Side chains at the interface of a minibinder and a nitrite reductase subunit

An arginine on a helix stood out in a binding site made mostly of loops. It belonged to the target, the small subunit of nitrite reductase [NAD(P)H] from Pseudomonadota, which was paired with a helical minibinder of 91 residues. All structures and binding effects described here were predicted by computation, and none was measured.

Target sequence: MTAQLICKLNDIIPEGGVCALIEGKQVAVFRTKDDQLFAIDNFDPFSNASVLSRGLIGGTVIKTDLEDGSVKEQEVIYIASPIYKQRFDLATGQCLDDDSVKLDCYDVSLQGDQVMISLKDAIAA

Starting binder: SLDIEALRELKREDRRIFTFFVNVFAVAQQNGLSKKEFLKLYDKNAEANKDDFSKRQLKRLKELKGYLADIYEENKKDKKFLDELIALDNQ

Folding the sequences together gives this model.
Amino acid sequence: MTAQLICKLNDIIPEGGVCALIEGKQVAVFRTKDDQLFAIDNFDPFSNASVLSRGLIGGTVIKTDLEDGSVKEQEVIYIASPIYKQRFDLATGQCLDDDSVKLDCYDVSLQGDQVMISLKDAIAA
Amino acid sequence: SLDIEALRELKREDRRIFTFFVNVFAVAQQNGLSKKEFLKLYDKNAEANKDDFSKRQLKRLKELKGYLADIYEENKKDKKFLDELIALDNQ
């Protein structure tokens, strides 16, 4: 799988997203205000429409009790669907509001100011 | 088109209402919804997102519903129309 140039970093507003068509797939690409980049499917299964690039980026903290009795806090950056606001973890594609729903994620990186995406085979959970 | 110019004026009046319409239009078109189904989606989405709007904006959404549903019905098969709406919303 060859990484493809999608756009320049500044083509994506901070806290915003764009949609790229890569090998027939609509991929939503997001930029946080800290210039972290994420790429997931643009398809929102709850609205049955490819609209996730139009959603709102947010953050939350998830607490997990560990076996030794301590608590692990994990910051999760998510995208909220523009229609019904279901939240998808941008790092994993996991829906935070429905355990049965998970989106594919793709590798995204910067080379200079160039946003590069690689379509790897999705690893089934 | 005359609908695009009218929607440009709506964006100027209230950007959040314009964006609301673009999102409902995009979902409705991708699902092949009838005008009646668009109206149901419109109401459901306005309720789901009511905390994003002031009382004045919620009243305006109700006032605009029939007009915006007519625009959807006239343009629902035109993918270029949606592309123009998305471009306006990105400005």

Besides that arginine, R54, the target offered a loop running from S47 to V51, another bearing P82, I83 and Y84, and K85 on a strand. The binder met them with helices 2, 3 and 5. Each trial mutated the incumbent, meaning the best design so far, and was judged against it.

Trial 1 made V27A in binder helix 2, where the valine lay against target S47, A49, V51 and I83. The binder with V27A was predicted to bind more avidly than the starting design, and it became the incumbent. Alanine touched only I83, but binder N45 gained a hydrogen bond to the backbone of target P82, and binder A48 met target Y84. The smaller side chain may have let helix 3 settle closer.

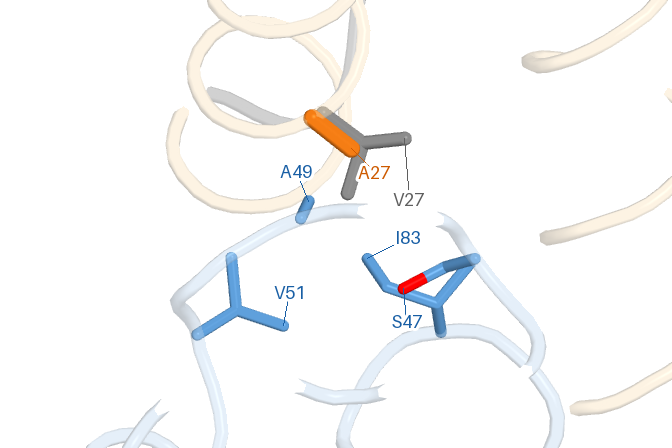
V27A, with the old side chain in gray, the new one in orange, and target S47, A49, V51 and I83 in blue. Throughout, dashed lines are the polar contacts of just the one model drawn; a bond that most other predictions lack is treated as absent in the text.

Trial 2 made N31D+D89K. Binder N31 hydrogen-bonded to target N48 and to the backbone of S47 and N48, while binder D89, in helix 5, formed a salt bridge with target R54. The short version: likely much worse binding. No reliable bound arrangement emerged. Aspartate lacks asparagine's hydrogen bond donor, and lysine would face a like charge, so either mutation could have been responsible.

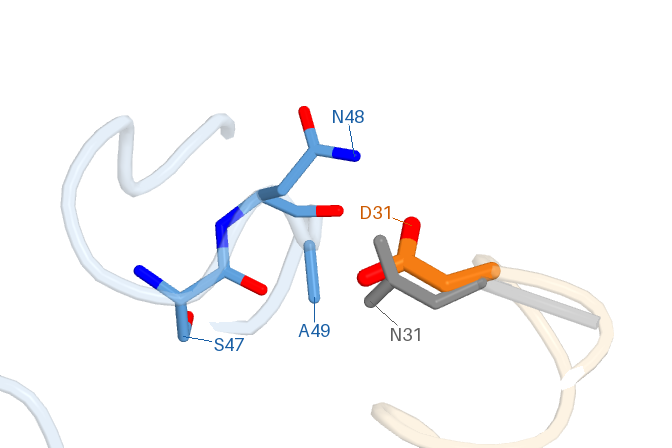
N31D, overlaid on the incumbent's pose, beside target S47, N48 and A49.

Trial 3 made N31W, replacing the same amide bonded to target S47 and N48. For this variant, the predicted strength of binding shrank sharply. The binder could not be placed with confidence. A bulky indole probably could not reproduce the close hydrogen bonding of a small amide against the loop.

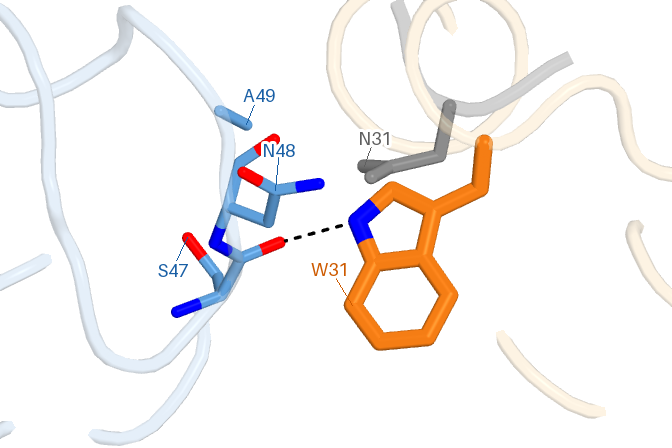
N31W beside target S47, N48 and A49.

Trial 4 made L41Q+D89L. In the incumbent, L41 of helix 3 rested on target Y84, and D89 paired with target R54. This binder was expected to bind far less avidly than the incumbent. Its position on the target was uncertain. Both a nonpolar contact and a charge pair had been altered, and their costs could not be separated.

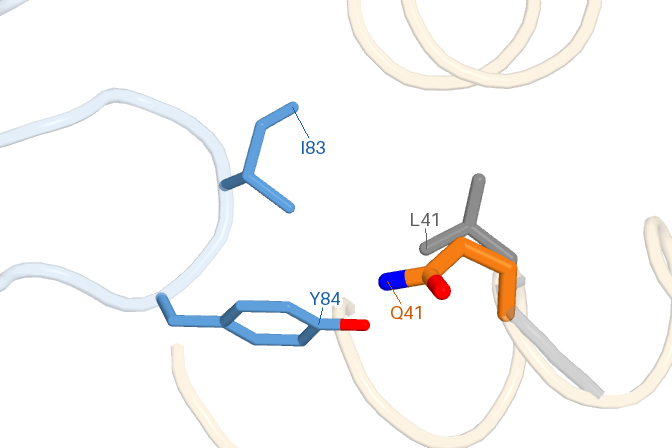
L41Q, overlaid on the incumbent's pose, near target I83 and Y84.

Trial 5 made Q30T in helix 2, where glutamine lay along target A49 and S50 and hydrogen-bonded to the S50 backbone. In short, Q30T likely meant much worse binding. No dependable complex was obtained. Threonine, shorter and branched near the main chain, probably could not reach the loop.

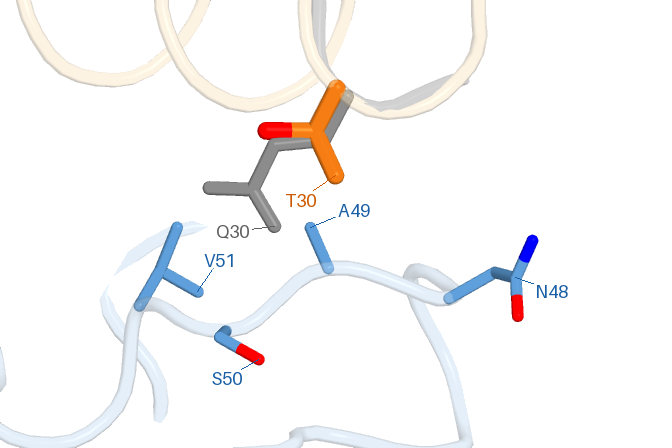
Q30T, overlaid on the incumbent's pose, with target N48, A49, S50 and V51.

Trial 6 made D52T in helix 3, where aspartate formed a salt bridge with target K85. The computed strength of binding fell steeply. Threonine only grazed K85, suggesting that a neutral hydroxyl was a poor substitute for a negative charge opposite this lysine.

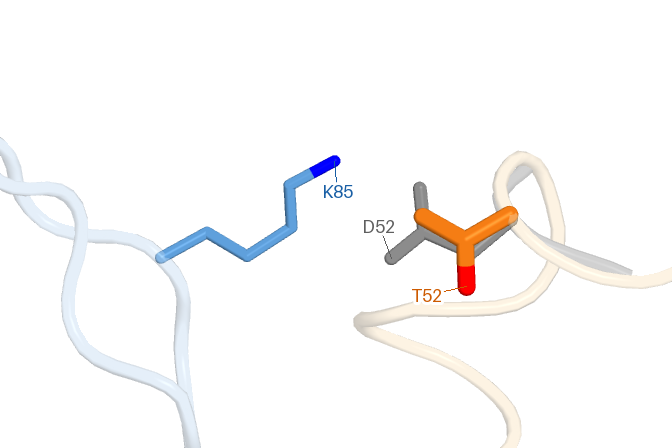
D52T opposite target K85.

Trial 7 made A48P+D52W, changing the alanine against target Y84 and the aspartate paired with target K85. The variant was predicted to bind far less avidly than the incumbent. Tryptophan lay against target L56 and K85, but proline made no lasting contact. Binder N45 lost its hydrogen bonds to the target backbone at P82 and I83, and binder N49 lost its bond at I83. Proline may have distorted helix 3, compounding the loss of charge.

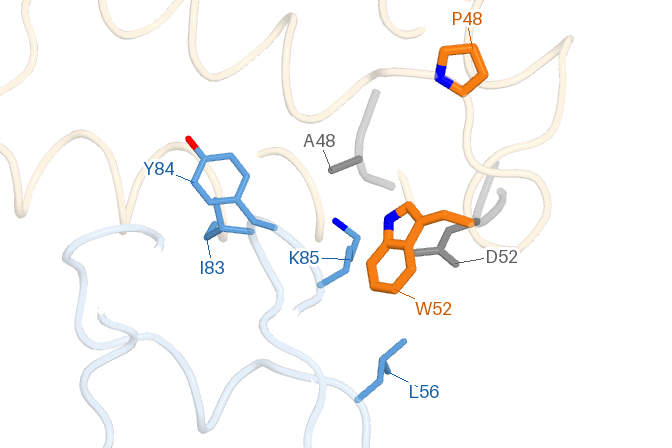
A48P+D52W with target L56, I83, Y84 and K85.

Trial 8 made L7A+K44E. Binder L7, in helix 1, had no persistent target contact, while K44, in helix 3, leaned on target Y84. The short version: likely better binding, and both mutations were carried forward. A7 stayed out of contact, E44 hydrogen-bonded to Y84, and binder N45 gave up its bond to the target I83 backbone. A carboxylate is a good acceptor for a tyrosine hydroxyl, which offered one explanation, although neither mutation was tested alone.

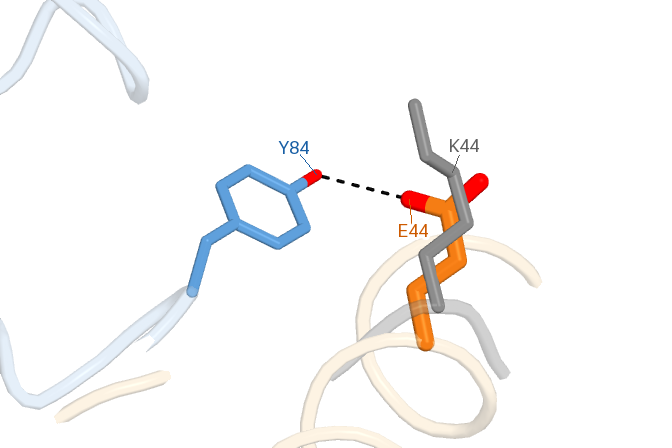
K44E beside target Y84.

Trial 9 made A48S+D89L, at the binder's contacts with target Y84 and R54, respectively. For this variant, the modelled strength of binding shrank greatly. No trustworthy placement was found. Serine would bring a polar group to the aromatic ring, and leucine could not form a salt bridge. D89L was shared with trial 4, which cast suspicion on it without isolating it.

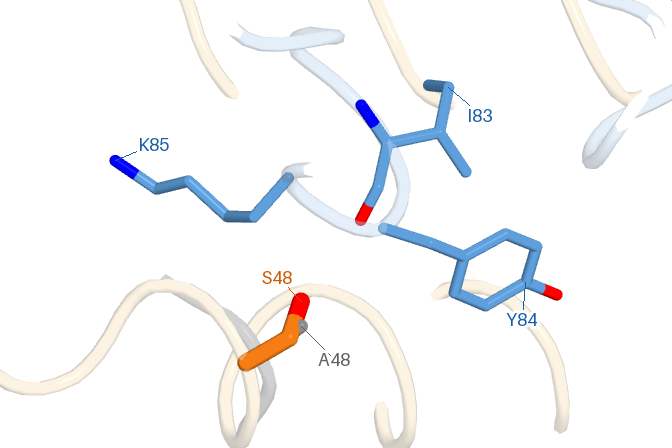
A48S, overlaid on the incumbent's pose, near target I83, Y84 and K85.

Trial 10 made A27M, where the binder's alanine touched target I83. The binder with A27M was expected to bind much less avidly than the incumbent. Methionine reached target S47, A49, I83 and Y84, yet binder N49 lost its hydrogen bond to target K85. As with valine, wider contact here probably came at the expense of the fit along helix 3.

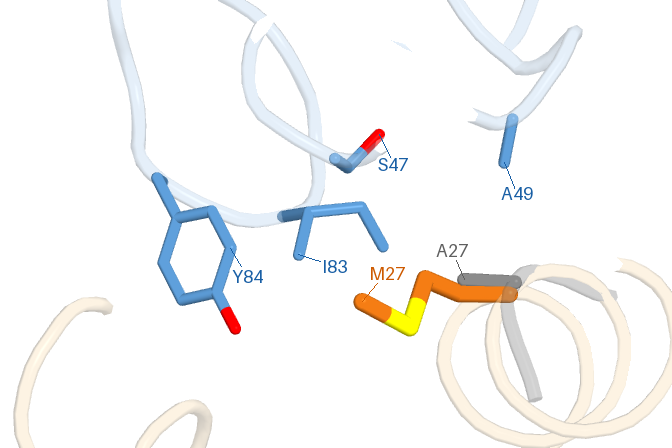
A27M among target S47, A49, I83 and Y84.

Trial 11 made A27V+N49Q. Binder A27 touched target I83, while N49, in helix 3, hydrogen-bonded to target K85 and the backbone of P82 and I83. In brief, much worse binding was likely. Valine regained its original contacts, glutamine merely rested on K85, and binder A48 parted from target Y84. Added bulk at either position may have held helix 3 away from the loop.

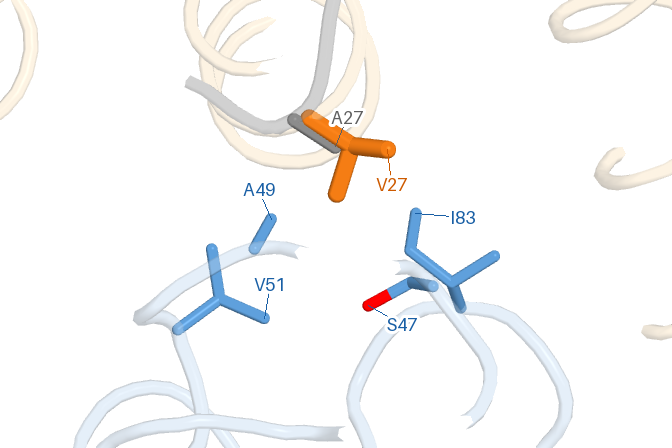
A27V with target S47, A49, V51 and I83.

Trial 12 made N45A+N49V. Binder N45 hydrogen-bonded to the target P82 backbone, and N49 had its bonds to target P82, I83 and K85. The predicted strength of binding grew, and this variant became the incumbent. A45 sat against I83 and V49 against K85. Buried amides must shed water, a cost their hydrogen bonds do not always repay, so compact nonpolar groups may have suited the isoleucine and the lysine's hydrocarbon stem better. The credit belonged to the pair.

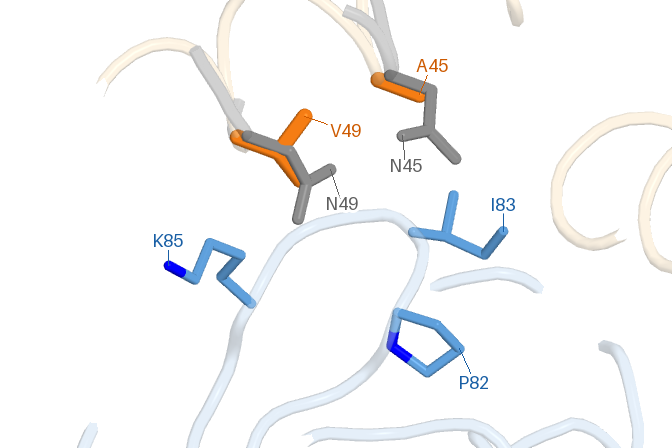
N45A+N49V facing target P82, I83 and K85.

Trial 13 made A48L, where alanine lay against target Y84. This binder was predicted to bind less avidly than the incumbent. Leucine touched both Y84 and K85, but binder A45 came away from target I83, and both V49 and D52 lost their hold on target K85. The larger side chain apparently acted as a wedge.

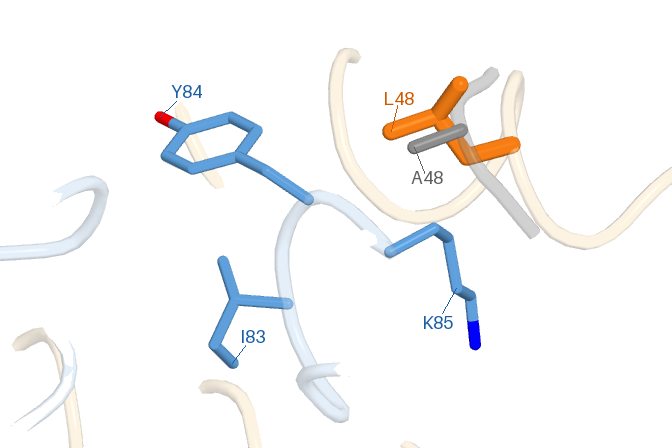
A48L beside target I83, Y84 and K85.

Trial 14 made A48G+D89A, replacing the alanine on target Y84 and the aspartate paired with target R54. The short version: likely far worse binding. The bound geometry could not be settled. Glycine offers no side chain and tends to loosen helices, while alanine carries no charge, so either could have contributed.

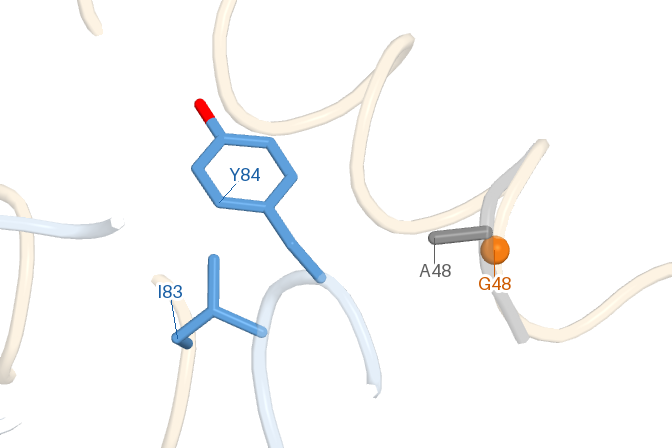
A48G, overlaid on the incumbent's pose, near target I83 and Y84.

Trial 15 made N23K+I86E. Binder N23, in helix 2, hydrogen-bonded to target R54 and touched P82, whereas I86, in helix 5, only brushed R54. The expected strength of binding dropped sharply. There was no credible complex to inspect. Lysine might have repelled the arginine, but an effect of the glutamate could not be excluded.

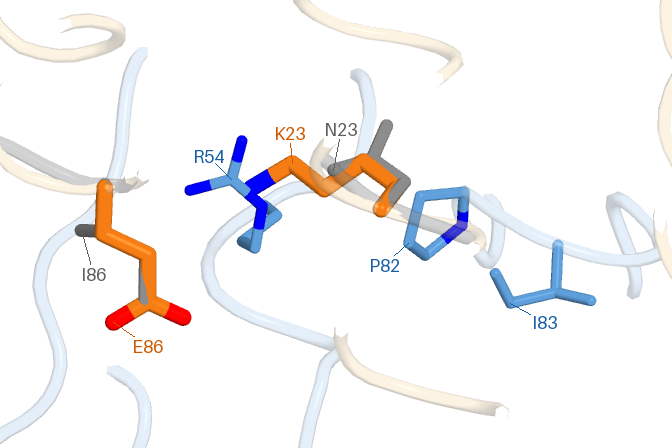
N23K+I86E, overlaid on the incumbent's pose, with target R54, P82 and I83.

Trial 16 made R16S+A27V, both in helix 2. R16 had no stable contact with the target, and A27 touched target I83. The variant was computed to bind less avidly than the incumbent. S16 likewise made no stable contact, valine again met target S47, A49, V51 and I83, and the salt bridge from binder D52 to target K85 disappeared. This fitted the idea of crowding at position 27, though R16S may also have mattered.

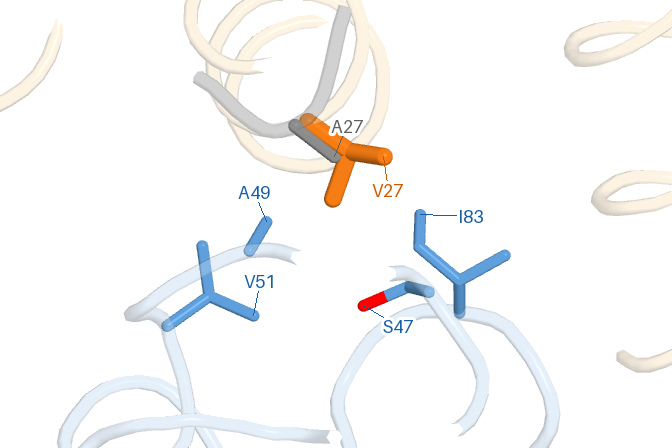
A27V against target S47, A49, V51 and I83.

Trial 17 made N23Q, lengthening the binder side chain that met target R54 and P82. In short, N23Q likely meant much worse binding. The binder found no well-defined position. Since glutamine retains the amide, the result suggested that reach and geometry mattered here as well as the chemical group.

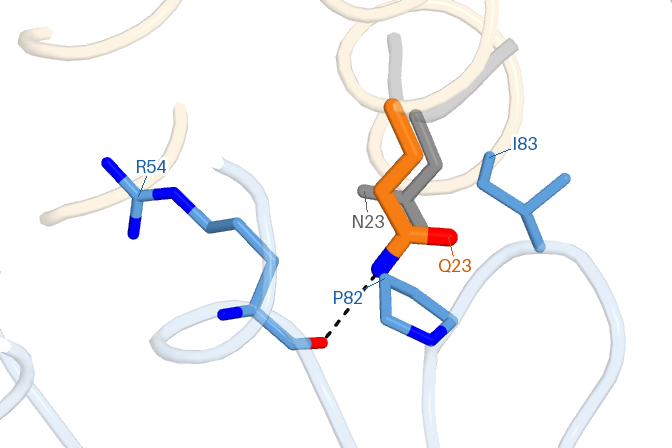
N23Q near target R54, P82 and I83.

The best design overall came from trial 12 and carried L7A+V27A+K44E+N45A+N49V. It was predicted to bind far better than the start, and its interface was modelled with confidence.

Final binder: SLDIEAARELKREDRRIFTFFVNVFAAAQQNGLSKKEFLKLYDEAAEAVKDDFSKRQLKRLKELKGYLADIYEENKKDKKFLDELIALDNQ

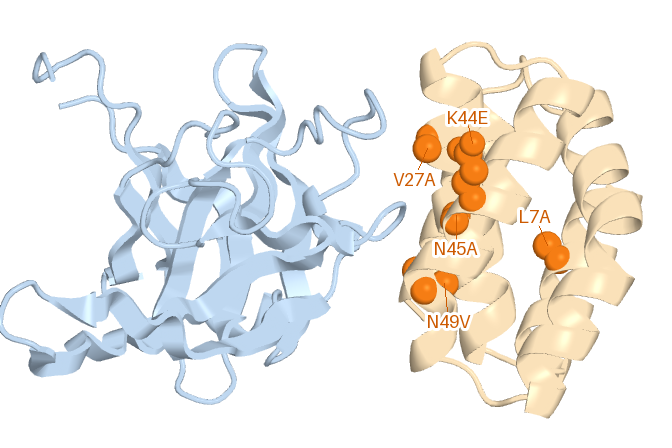
The whole final complex, with the target in pale blue, the binder in pale orange, and side chains that differ from the start as orange spheres.

Along binder helix 2, the predictions favored amides of particular lengths: N23 for target R54, Q30 for the S50 backbone, and N31 for S47 and N48. Binder V22 also lay against R54 but was never varied. They favored acids opposite the target's positive charges as well, with D52 facing K85 and D89 facing R54, although D89 was only ever changed alongside another residue.

Around target I83, Y84 and K85, the predictions favored compact nonpolar side chains: alanine at binder positions 27 and 48, and A45 with V49 as a pair. Binder L41 rested on Y84 and E44 hydrogen-bonded to it, each supported only by paired mutations. The changes to avoid were extra bulk at 27 or 48, reshaping the amides at 23, 30 or 31, and removing the charge at 52, and probably also removing it at 89 or placing proline or glycine at 48. On this surface, a side chain that touched more of the target often cost its neighbors their modelled contacts.